# Editing a nanobody against the KH-like domain of Der

The starting design is a nanobody that sits across the strands and an adjoining helix of its target, the KH-like domain of the GTPase Der from Citrifermentans bemidjiense. All structures and binding outcomes here are computed rather than measured.

Target sequence: KRVTTGELNRVFTQAVDENHAPLSAGRRVKFYFATQVAVKPPSFVVFTNCPEGIHFSYERYIMNRFREAFGFNGTPLKLIFRGRD

Starting nanobody: QVQLQESGGGLVQPGGSLRLSCAASGRLFSNAAMSWFRQAPGKEREFVAVALSSDGSTFYADSVQGRFTVSRDDAKNTVYLQMNSLKPEDTAVYYCAIFDIPSVDNIRDYWGQGTQVTVSA

Predicted complex (target, then binder):
Amino acid sequence: KRVTTGELNRVFTQAVDENHAPLSAGRRVKFYFATQVAVKPPSFVVFTNCPEGIHFSYERYIMNRFREAFGFNGTPLKLIFRGRD
Amino acid sequence: QVQLQESGGGLVQPGGSLRLSCAASGRLFSNAAMSWFRQAPGKEREFVAVALSSDGSTFYADSVQGRFTVSRDDAKNTVYLQMNSLKPEDTAVYYCAIFDIPSVDNIRDYWGQGTQVTVSA
């Protein structure tokens, strides 16, 4: 299953607004946008200013929000955070 | 290697329009997100807009939704940003960024040098 960028980013933005990521080394984590890059398994890239500062519990929070919104219950997902080199 | 060249910036009055272009050279991108970011003095760089290659989907930051339009021409390896109803708050250096995603394990980002947009009376 492939979701549109509009749907993905609305869900993602809402998830972040409802539960902000913790600070990483005193910096606010900012998320730019998300995109789906594969379907088997559904795989998503989230671009951020601080890809190595995302705690695994926050990653799980976002993955659960995607499962709920898009009907991926019981499906392995990949979630990848990338940023500026 | 890969080079991104922005153009189209300048000085404009509030309410005016500008169109930015960013041409990429050095390689063709098989699956890329072509995007715009901006940075105002004293602020962190922020996302503006992105155009995806797969189905032409776009996404915009809330602050520009309805005023800016991102588009792309894959044959020319070029992304555009049409900026309408410009406000002083839009004053920033605008950066083109291309996120090349040939696979989930091989994601690369390329950034341009930026073009200045100034909106003032």
């Amino acid at each position: 299953k492939r979701v549109t960028t509009g749907e993905l980013n609305r869900v993602f933005t809402q998830a972040v607004d409802e539960n902000h990521a913790p600070l990483s080394a005193g910096r606010r984590v900012k998320f730019y946008f998300a995109t789906q890059v594969a379907v088997k398994p559904p795989s998503f890239v989230v671009f951020t200013n601080c890809p190595e500062g995302i705690h695994f519990s926050y990653e799980r929070y976002i993955m659960n929000r995607f499962r709920e919104a898009f009907g991926f219950n019981g499906t392995p997902l990949k979630l990848i955070f990338r940023g500026r080199d | 290697q890969v080079q991104l060249q922005e153009s189209g910036g300048g000085l404009v009055q509030p309410g005016g329009s500008l169109r930015l272009s960013c041409a990429a050279s050095g390689r063709l991108f098989s699956n890329a997100a072509m995007s715009w970011f901006r940075q105002a003095p004293g602020k962190e760089r922020e996302f503006v807009a992105v155009a995806l290659s797969s189905d032409g989907s776009t996404f915009y930051a809330d602050s520009v939704q309805g005023r800016f339009t991102v588009s792309r021409d894959d044959a020319k390896n070029t992304v555009y940003l049409q900026m309408n109803s410009l406000k002083p708050e839009d004053t920033a250096v605008y950066y083109c960024a291309i996120f090349d995603i040939p696979s989930v394990d091989n994601i690369r980002d390329y950034w341009g040098q930026g073009t200045q947009v100034t909106v003032s009376a």

Residues are numbered sequentially along each chain and belong to the binder unless marked as the target's. The CDR2 loop meets the target's helix at Thr5 and Asn9 and a strand at Phe33 and Thr35. CDR3 covers target strand residues Phe33, Val37, Val45, Phe47, Ile80 and Arg82. Framework side chains reach target Tyr32, Phe33 and loop residue Arg84.

## Design 1

Problem: How should Phe99→Tyr with Ile107→Leu, both in CDR3, rank against the starting design?

Solution: Below it in predicted binding, with no reliable pose. Phe99 packed on target Phe33 and Phe47, while Ile107 lay against target Val45, Phe47 and Arg82. Either the added hydroxyl or the shifted branch could disturb this fit.

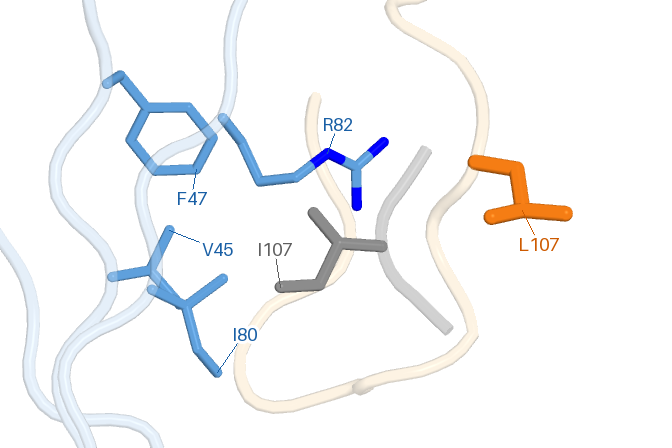
Ile107→Leu overlaid on the earlier pose, with the old side chain gray, the new one orange, and target Val45, Phe47, Ile80 and Arg82 blue. Each close-up shows one of several predicted models, with close polar atoms joined by dashes; a bond that most other predictions lack is treated as absent in the text.

## Design 2

Problem: Does Ile107→Asp alone leave binding intact?

Solution: No, it impairs predicted binding, and the model cannot place the binder confidently. Isoleucine covered target Val45 and Phe47, a nonpolar patch that probably suits a carboxylate poorly despite the nearby Arg82.

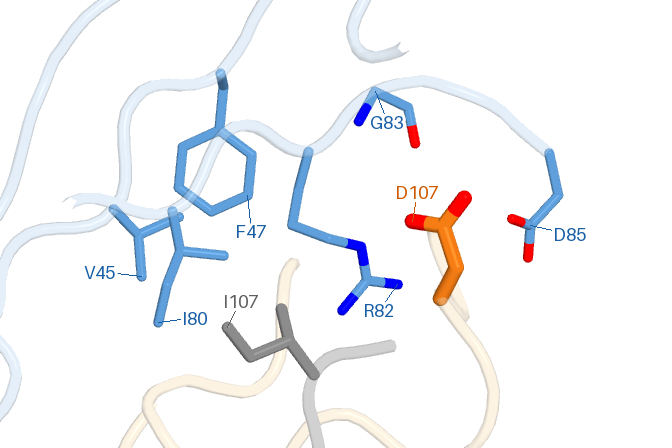
Ile107→Asp overlaid on the earlier pose, near target Val45, Phe47 and Arg82.

## Design 3

Problem: Would you expect Leu52→Thr in CDR2 with Ile107→Tyr to loosen the hold on the target?

Solution: Yes, the modelled hold loosens and the pose becomes uncertain. Threonine offers less nonpolar surface than the leucine that touched target Thr5 and Thr35, and tyrosine may crowd isoleucine's site. Either could be responsible.

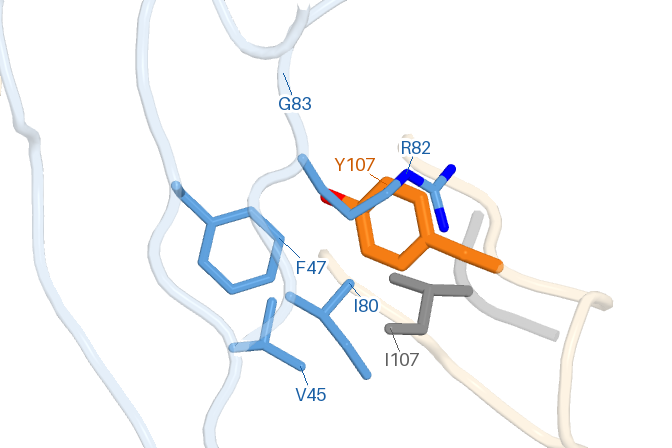
Ile107→Tyr overlaid on the earlier pose, near target Val45, Phe47 and Arg82.

## Design 4

Problem: Where should Ser57→His in CDR2 with Arg108→Tyr in CDR3 rank against the best design so far?

Solution: Lower in predicted binding, with no dependable pose. Ser57 only grazed target Thr5 and Arg108 had no lasting partner, so the old contacts do not explain the drop.

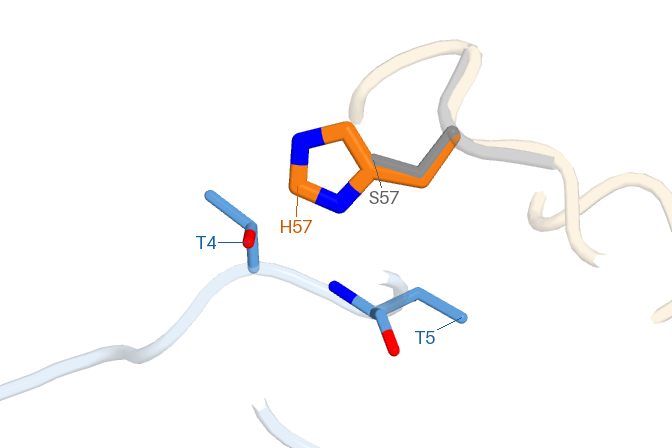
Ser57→His overlaid on the earlier pose, beside target Thr4 and Thr5.

## Design 5

Problem: Is binding preserved with Ile101→Tyr and Ile107→Phe in CDR3?

Solution: No, it is predicted to weaken, and no convincing pose emerges. Ile101 rested on target Val37, and Ile107 on target Val45, Phe47 and Arg82. Rings may be too bulky for these close fits. The starting design remains the best so far.

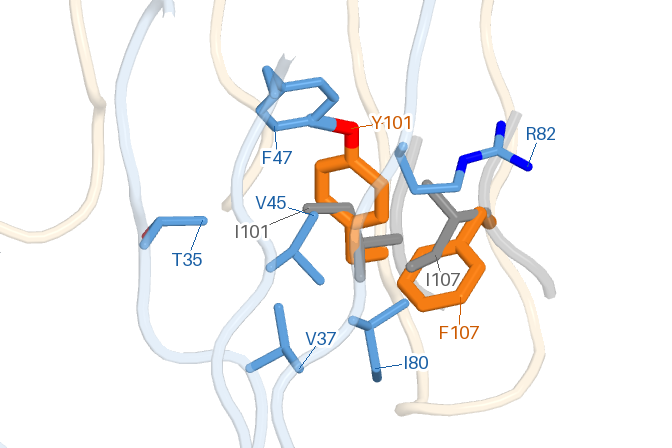
Ile101→Tyr and Ile107→Phe among target Val37, Val45, Phe47 and Arg82.

## Design 6

Problem: Should Leu52→Phe with Arg108→Tyr loosen the binder's hold?

Solution: No, the predicted hold tightens, and both edits are kept. Phe52 retains leucine's contacts with target Thr5 and Thr35 and also reaches target Phe33. Tyr108 finds no steady partner, so the new aromatic packing is the likelier cause.

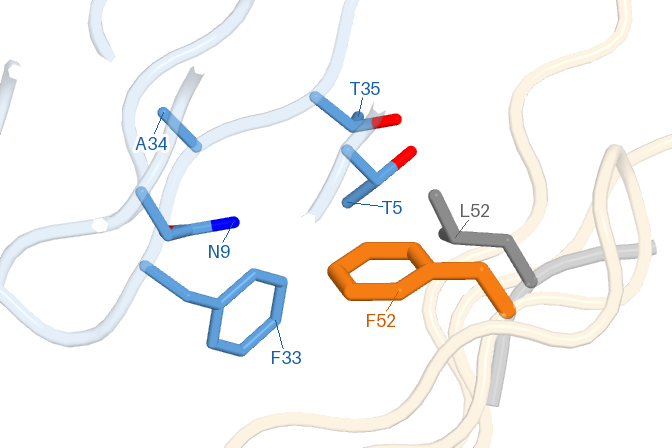
Leu52→Phe beside target Thr5, Phe33 and Thr35.

## Design 7

Problem: How should Asp109→Ala in CDR3 rank against the best design so far?

Solution: Above it in predicted binding, so it is carried forward. Asp109 formed a salt bridge with target Arg84, whereas alanine packs on target Asp85. Phe99 now meets target Arg84, and framework Trp111 hydrogen-bonds to that residue's backbone. Removing a negative charge near target Asp85 may let this loop settle closer, outweighing the lost bridge.

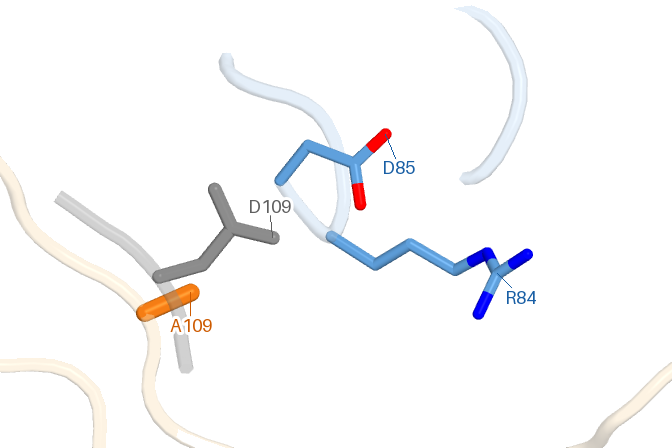
Asp109→Ala beside target Arg84 and Asp85.

## Design 8

Problem: Do Phe52→Ile and Ala109→Asp leave binding intact?

Solution: No, computed binding suffers. Ile52 touches target Thr5 but loses target Phe33 and Thr35. Asp109 restores its salt bridge, while the Phe99 packing and Trp111 hydrogen bond at target Arg84 disappear. Both changes plausibly contribute.

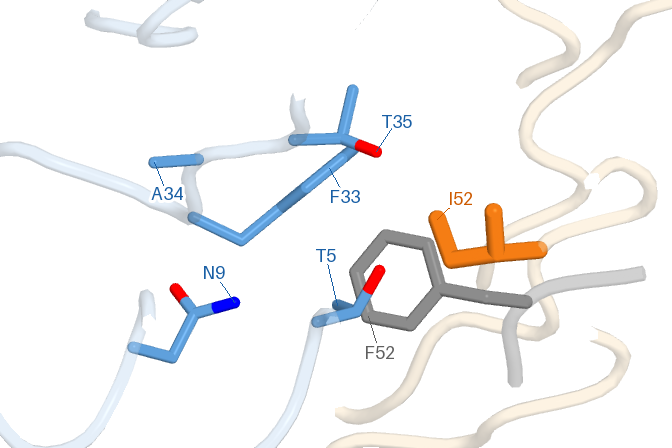
Phe52→Ile near target Thr5, Phe33 and Thr35.

## Design 9

Problem: Would you expect Ala33→Phe in CDR1 to loosen the hold?

Solution: Yes, it loosens in the prediction. The binder's alanine packed on target Phe33, but the new ring meets target Thr35 instead, and contacts from Phe99 and Ala109 to the target's Arg84 loop vanish. The extra bulk may shift the binder.

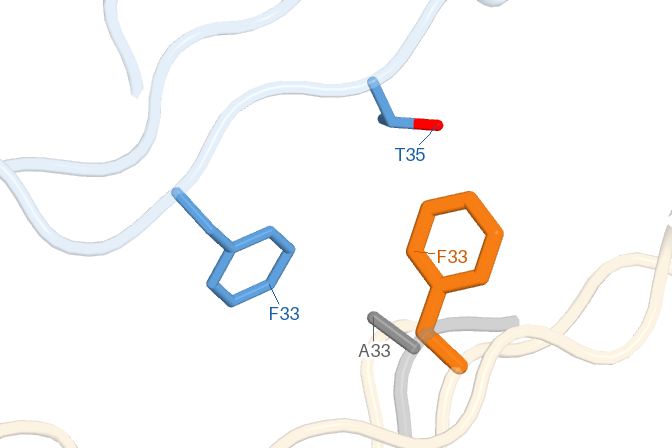
Binder Ala33→Phe beside target Phe33 and Thr35.

## Design 10

Problem: Where should Val50→Ile with Ser57→Ala, both in CDR2, rank?

Solution: Far below the best design so far in predicted binding. Ile50 still touches target Phe33, and Ala57 packs on target Thr5, which serine only brushed. However, Ala33 and Phe59 lose target Phe33, and Phe52 loses target Thr35. Isoleucine's extra carbon may wedge the cluster apart, though neither edit is isolated.

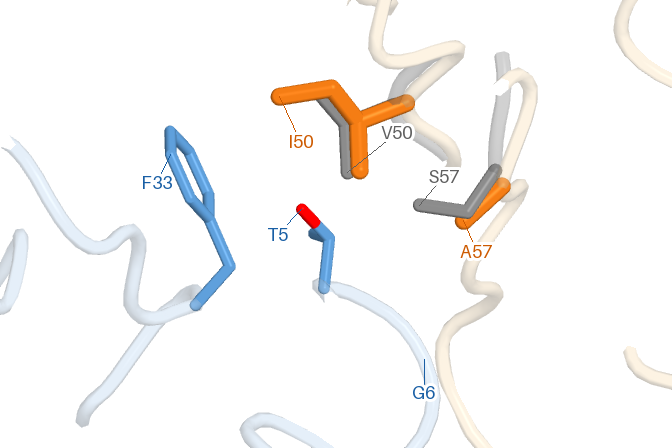
Val50→Ile and Ser57→Ala near target Thr5, Gly6 and Phe33.

## Design 11

Problem: Does binding stay intact with Phe99→Tyr and Pro102→Leu in CDR3?

Solution: Yes, and it is predicted to improve, so both edits stay. Tyr99 keeps the ring's packing on target Phe33, Phe47 and Arg84 and adds a hydrogen bond to the Arg84 backbone. Position 102 has no stable contact before or after, though losing proline could reshape CDR3. The result casts suspicion on Leu107 in design 1, although the background differs.

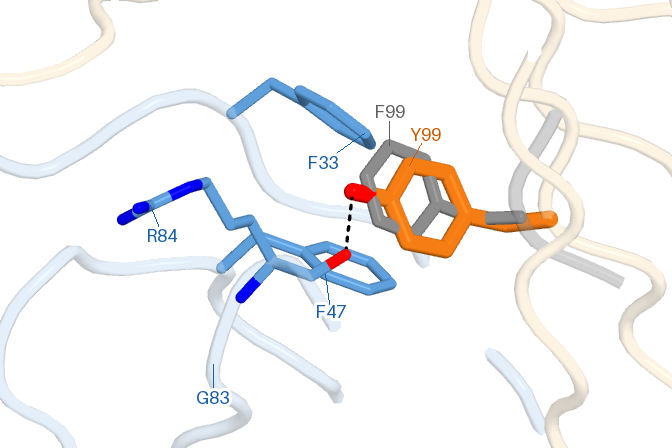
Phe99→Tyr beside target Phe33, Phe47 and Arg84.

## Design 12

Problem: Should Val50→Tyr with Phe59→Gln in CDR2 loosen the hold?

Solution: Yes, the modelled hold loosens greatly. Tyr50 keeps target Phe33, reaches target Thr5 and hydrogen-bonds to the backbone of target Ala34. Yet Gln59 retains only target Asn9, Phe52 loses target Phe33, and Asp55 loses a hydrogen bond to target Thr5. The large tyrosine may gain its contacts by displacing neighbors.

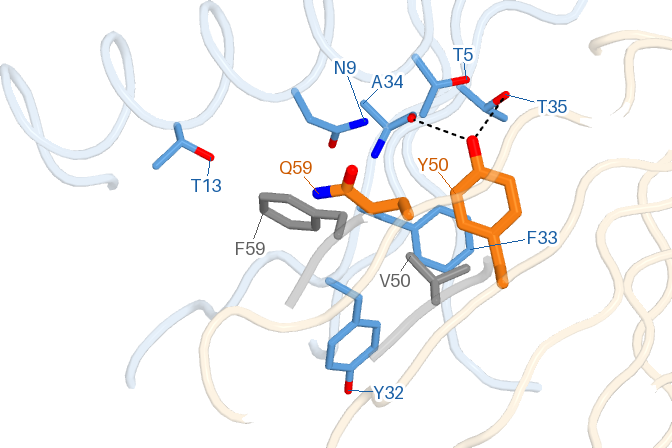
Val50→Tyr and Phe59→Gln near target Thr5, Asn9, Phe33 and Ala34.

## Design 13

Problem: How should Phe59→Leu with Tyr99→Leu rank against the best design so far?

Solution: About level in predicted binding, and the edits are not kept. Leu59 holds target Asn9 but lets go of target Phe33. Leu99 trades tyrosine's hydrogen bond and its target Phe33 and Arg84 contacts for target Val45 and Arg82, while staying on target Phe47. Framework Phe37 and Ala97 join it there, and this nonpolar repacking may offset the losses.

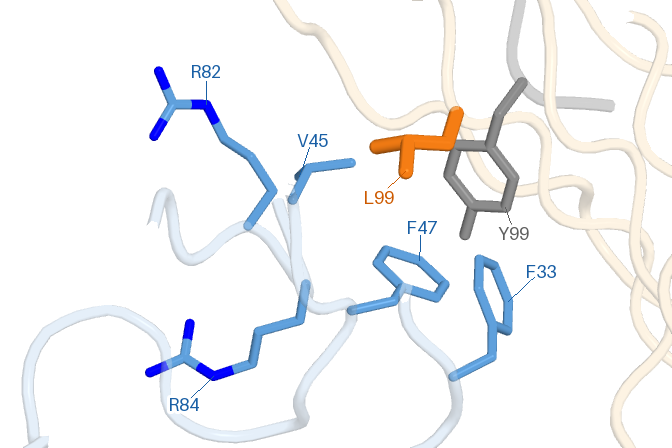
Tyr99→Leu among target Phe33, Val45, Phe47, Arg82 and Arg84.

## Design 14

Problem: Do Ser57→Arg and Tyr108→Arg leave binding intact?

Solution: Yes, predicted binding improves, and both are carried forward. Serine skimmed target Thr5 and Gly6, whereas the longer arginine packs on target Thr4, and Asp55 gains packing on target Thr5. Position 108 returns to its original residue, giving up a faint touch on target Arg82. The gain probably comes from the start of the target's helix.

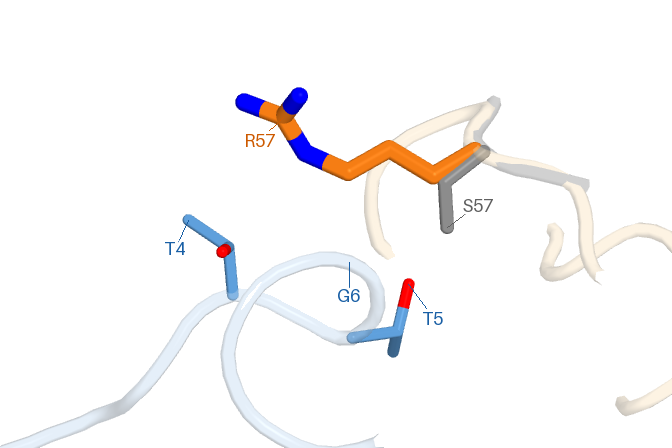
Ser57→Arg beside target Thr4, Thr5 and Gly6.

## Design 15

Problem: Would you expect Arg57→Pro with Phe59→Ile to loosen the hold?

Solution: Yes, the computed hold weakens. Pro57 swaps target Thr4 for Thr5 and Gly6, and Ile59 keeps target Asn9 but loses target Phe33. Asp55's hydrogen bonds to target Thr5 also go, perhaps because proline constrains the CDR2 backbone.

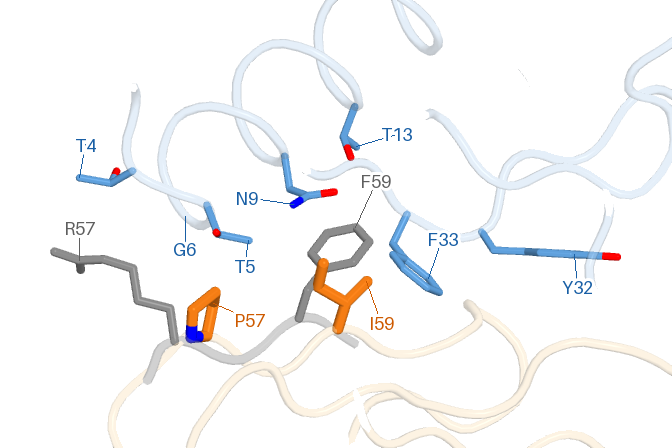
Arg57→Pro and Phe59→Ile near target Thr4, Thr5, Gly6, Asn9 and Phe33.

## Design 16

Problem: Where should Phe59→Arg with Tyr99→Arg rank?

Solution: Far below the best design so far in the prediction, with no trustworthy pose. Both original rings packed on target Phe33. Their replacements presumably bring charge onto a nonpolar surface, and Arg99 may also repel target Arg82 and Arg84.

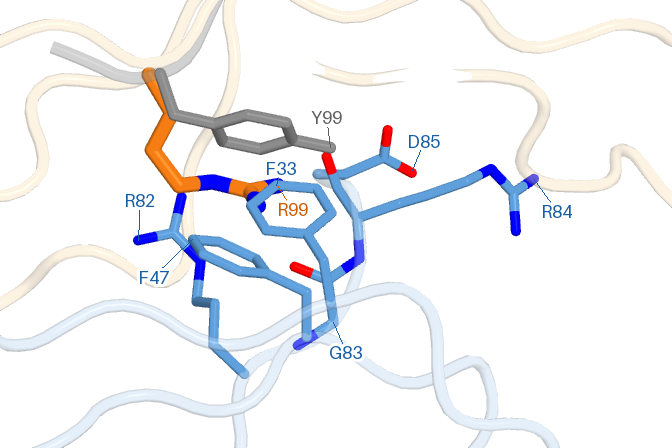
Tyr99→Arg overlaid on the earlier pose, near target Phe33, Phe47, Arg82 and Arg84.

## Design 17

Problem: Is binding preserved with Phe52→Ala and, in CDR3, Asn106→Asp?

Solution: No, it is predicted to decline. Ala52 touches target Thr5 but cannot reach target Phe33 or Thr35, and Asp55 loses its hydrogen bonds to Thr5. Position 106 makes no consistent contact either way, so the missing ring is the likelier cause.

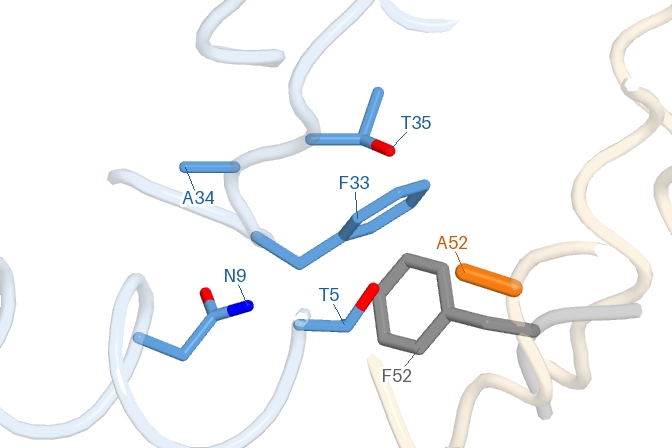
Phe52→Ala near target Thr5, Phe33 and Thr35.

## Design 18

Problem: Should Asp55→Glu with Phe59→Leu, both in CDR2, loosen the hold?

Solution: Yes, the predicted hold loosens sharply. Asp55 hydrogen-bonded to the side chain and backbone of target Thr5, while the longer glutamate merely packs on target Thr4. Leu59 keeps target Asn9 and Phe33 and was tolerated in design 13, which points toward glutamate as the main cost.

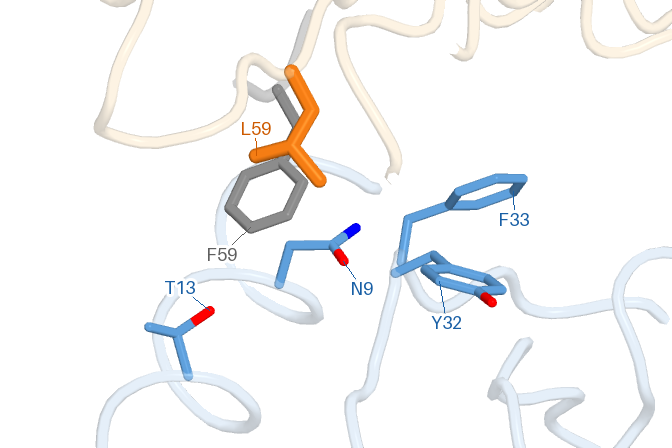
Phe59→Leu beside target Asn9, Tyr32 and Phe33.

## Design 19

Problem: How should Phe52→Glu with Val104→Met in CDR3 rank against the best design so far?

Solution: Far below it in predicted binding. Met104 extends valine's packing on target Val37 and Ile80 to target Ser43, Lys78 and Leu79. Glu52 keeps target Thr5 and hydrogen-bonds to target Thr35, but both it and Ala33 lose target Phe33. Replacing the ring with a charge probably costs more than the new contacts repay.

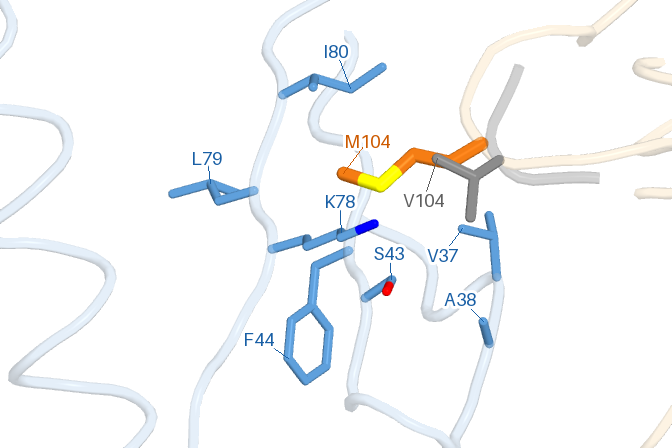
Val104→Met among target Val37, Ser43, Lys78, Leu79 and Ile80.

## The best design and what the target wants

Design 14 is the best overall, with a confidently modelled interface and far better predicted binding than the start. It carries Leu52→Phe, Ser57→Arg, Phe99→Tyr, Pro102→Leu and Asp109→Ala.

Final nanobody: QVQLQESGGGLVQPGGSLRLSCAASGRLFSNAAMSWFRQAPGKEREFVAVAFSSDGRTFYADSVQGRFTVSRDDAKNTVYLQMNSLKPEDTAVYYCAIYDILSVDNIRAYWGQGTQVTVSA

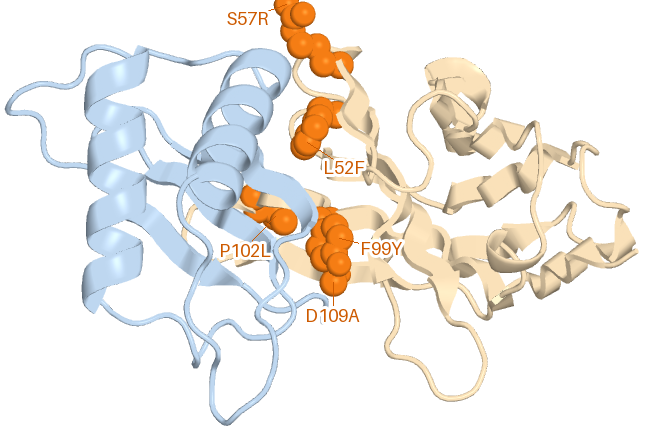
The final complex, with the target pale blue, the binder pale orange and side chains that differ from the start as orange spheres.

The predictions favor a close nonpolar fit around target Phe33: small Ala33 and Val50, aromatic Phe52, and Phe59, supported by framework Phe37 and Phe47 on target Tyr32. At the target's helix, they favor short, hydrogen-bonding Asp55 on Thr5 and long Arg57 reaching Thr4.

In CDR3, they favor branched nonpolar Ile101, Val104 and Ile107 on the target's strands, with Ile107's backbone bonded to target Arg82. Tyr99 and Trp111 hydrogen-bond to the backbone of target Arg84, and nearby position 109 does better as alanine than as aspartate. Leucines at 59 and 99 together appear tolerable.

The predictions disfavor extra bulk at 33 or 50, loss of the ring at 52, lengthening Asp55, charges at 59 and 99, and every tested replacement of Ile107. Most edits came in pairs, so these preferences are largely inferred.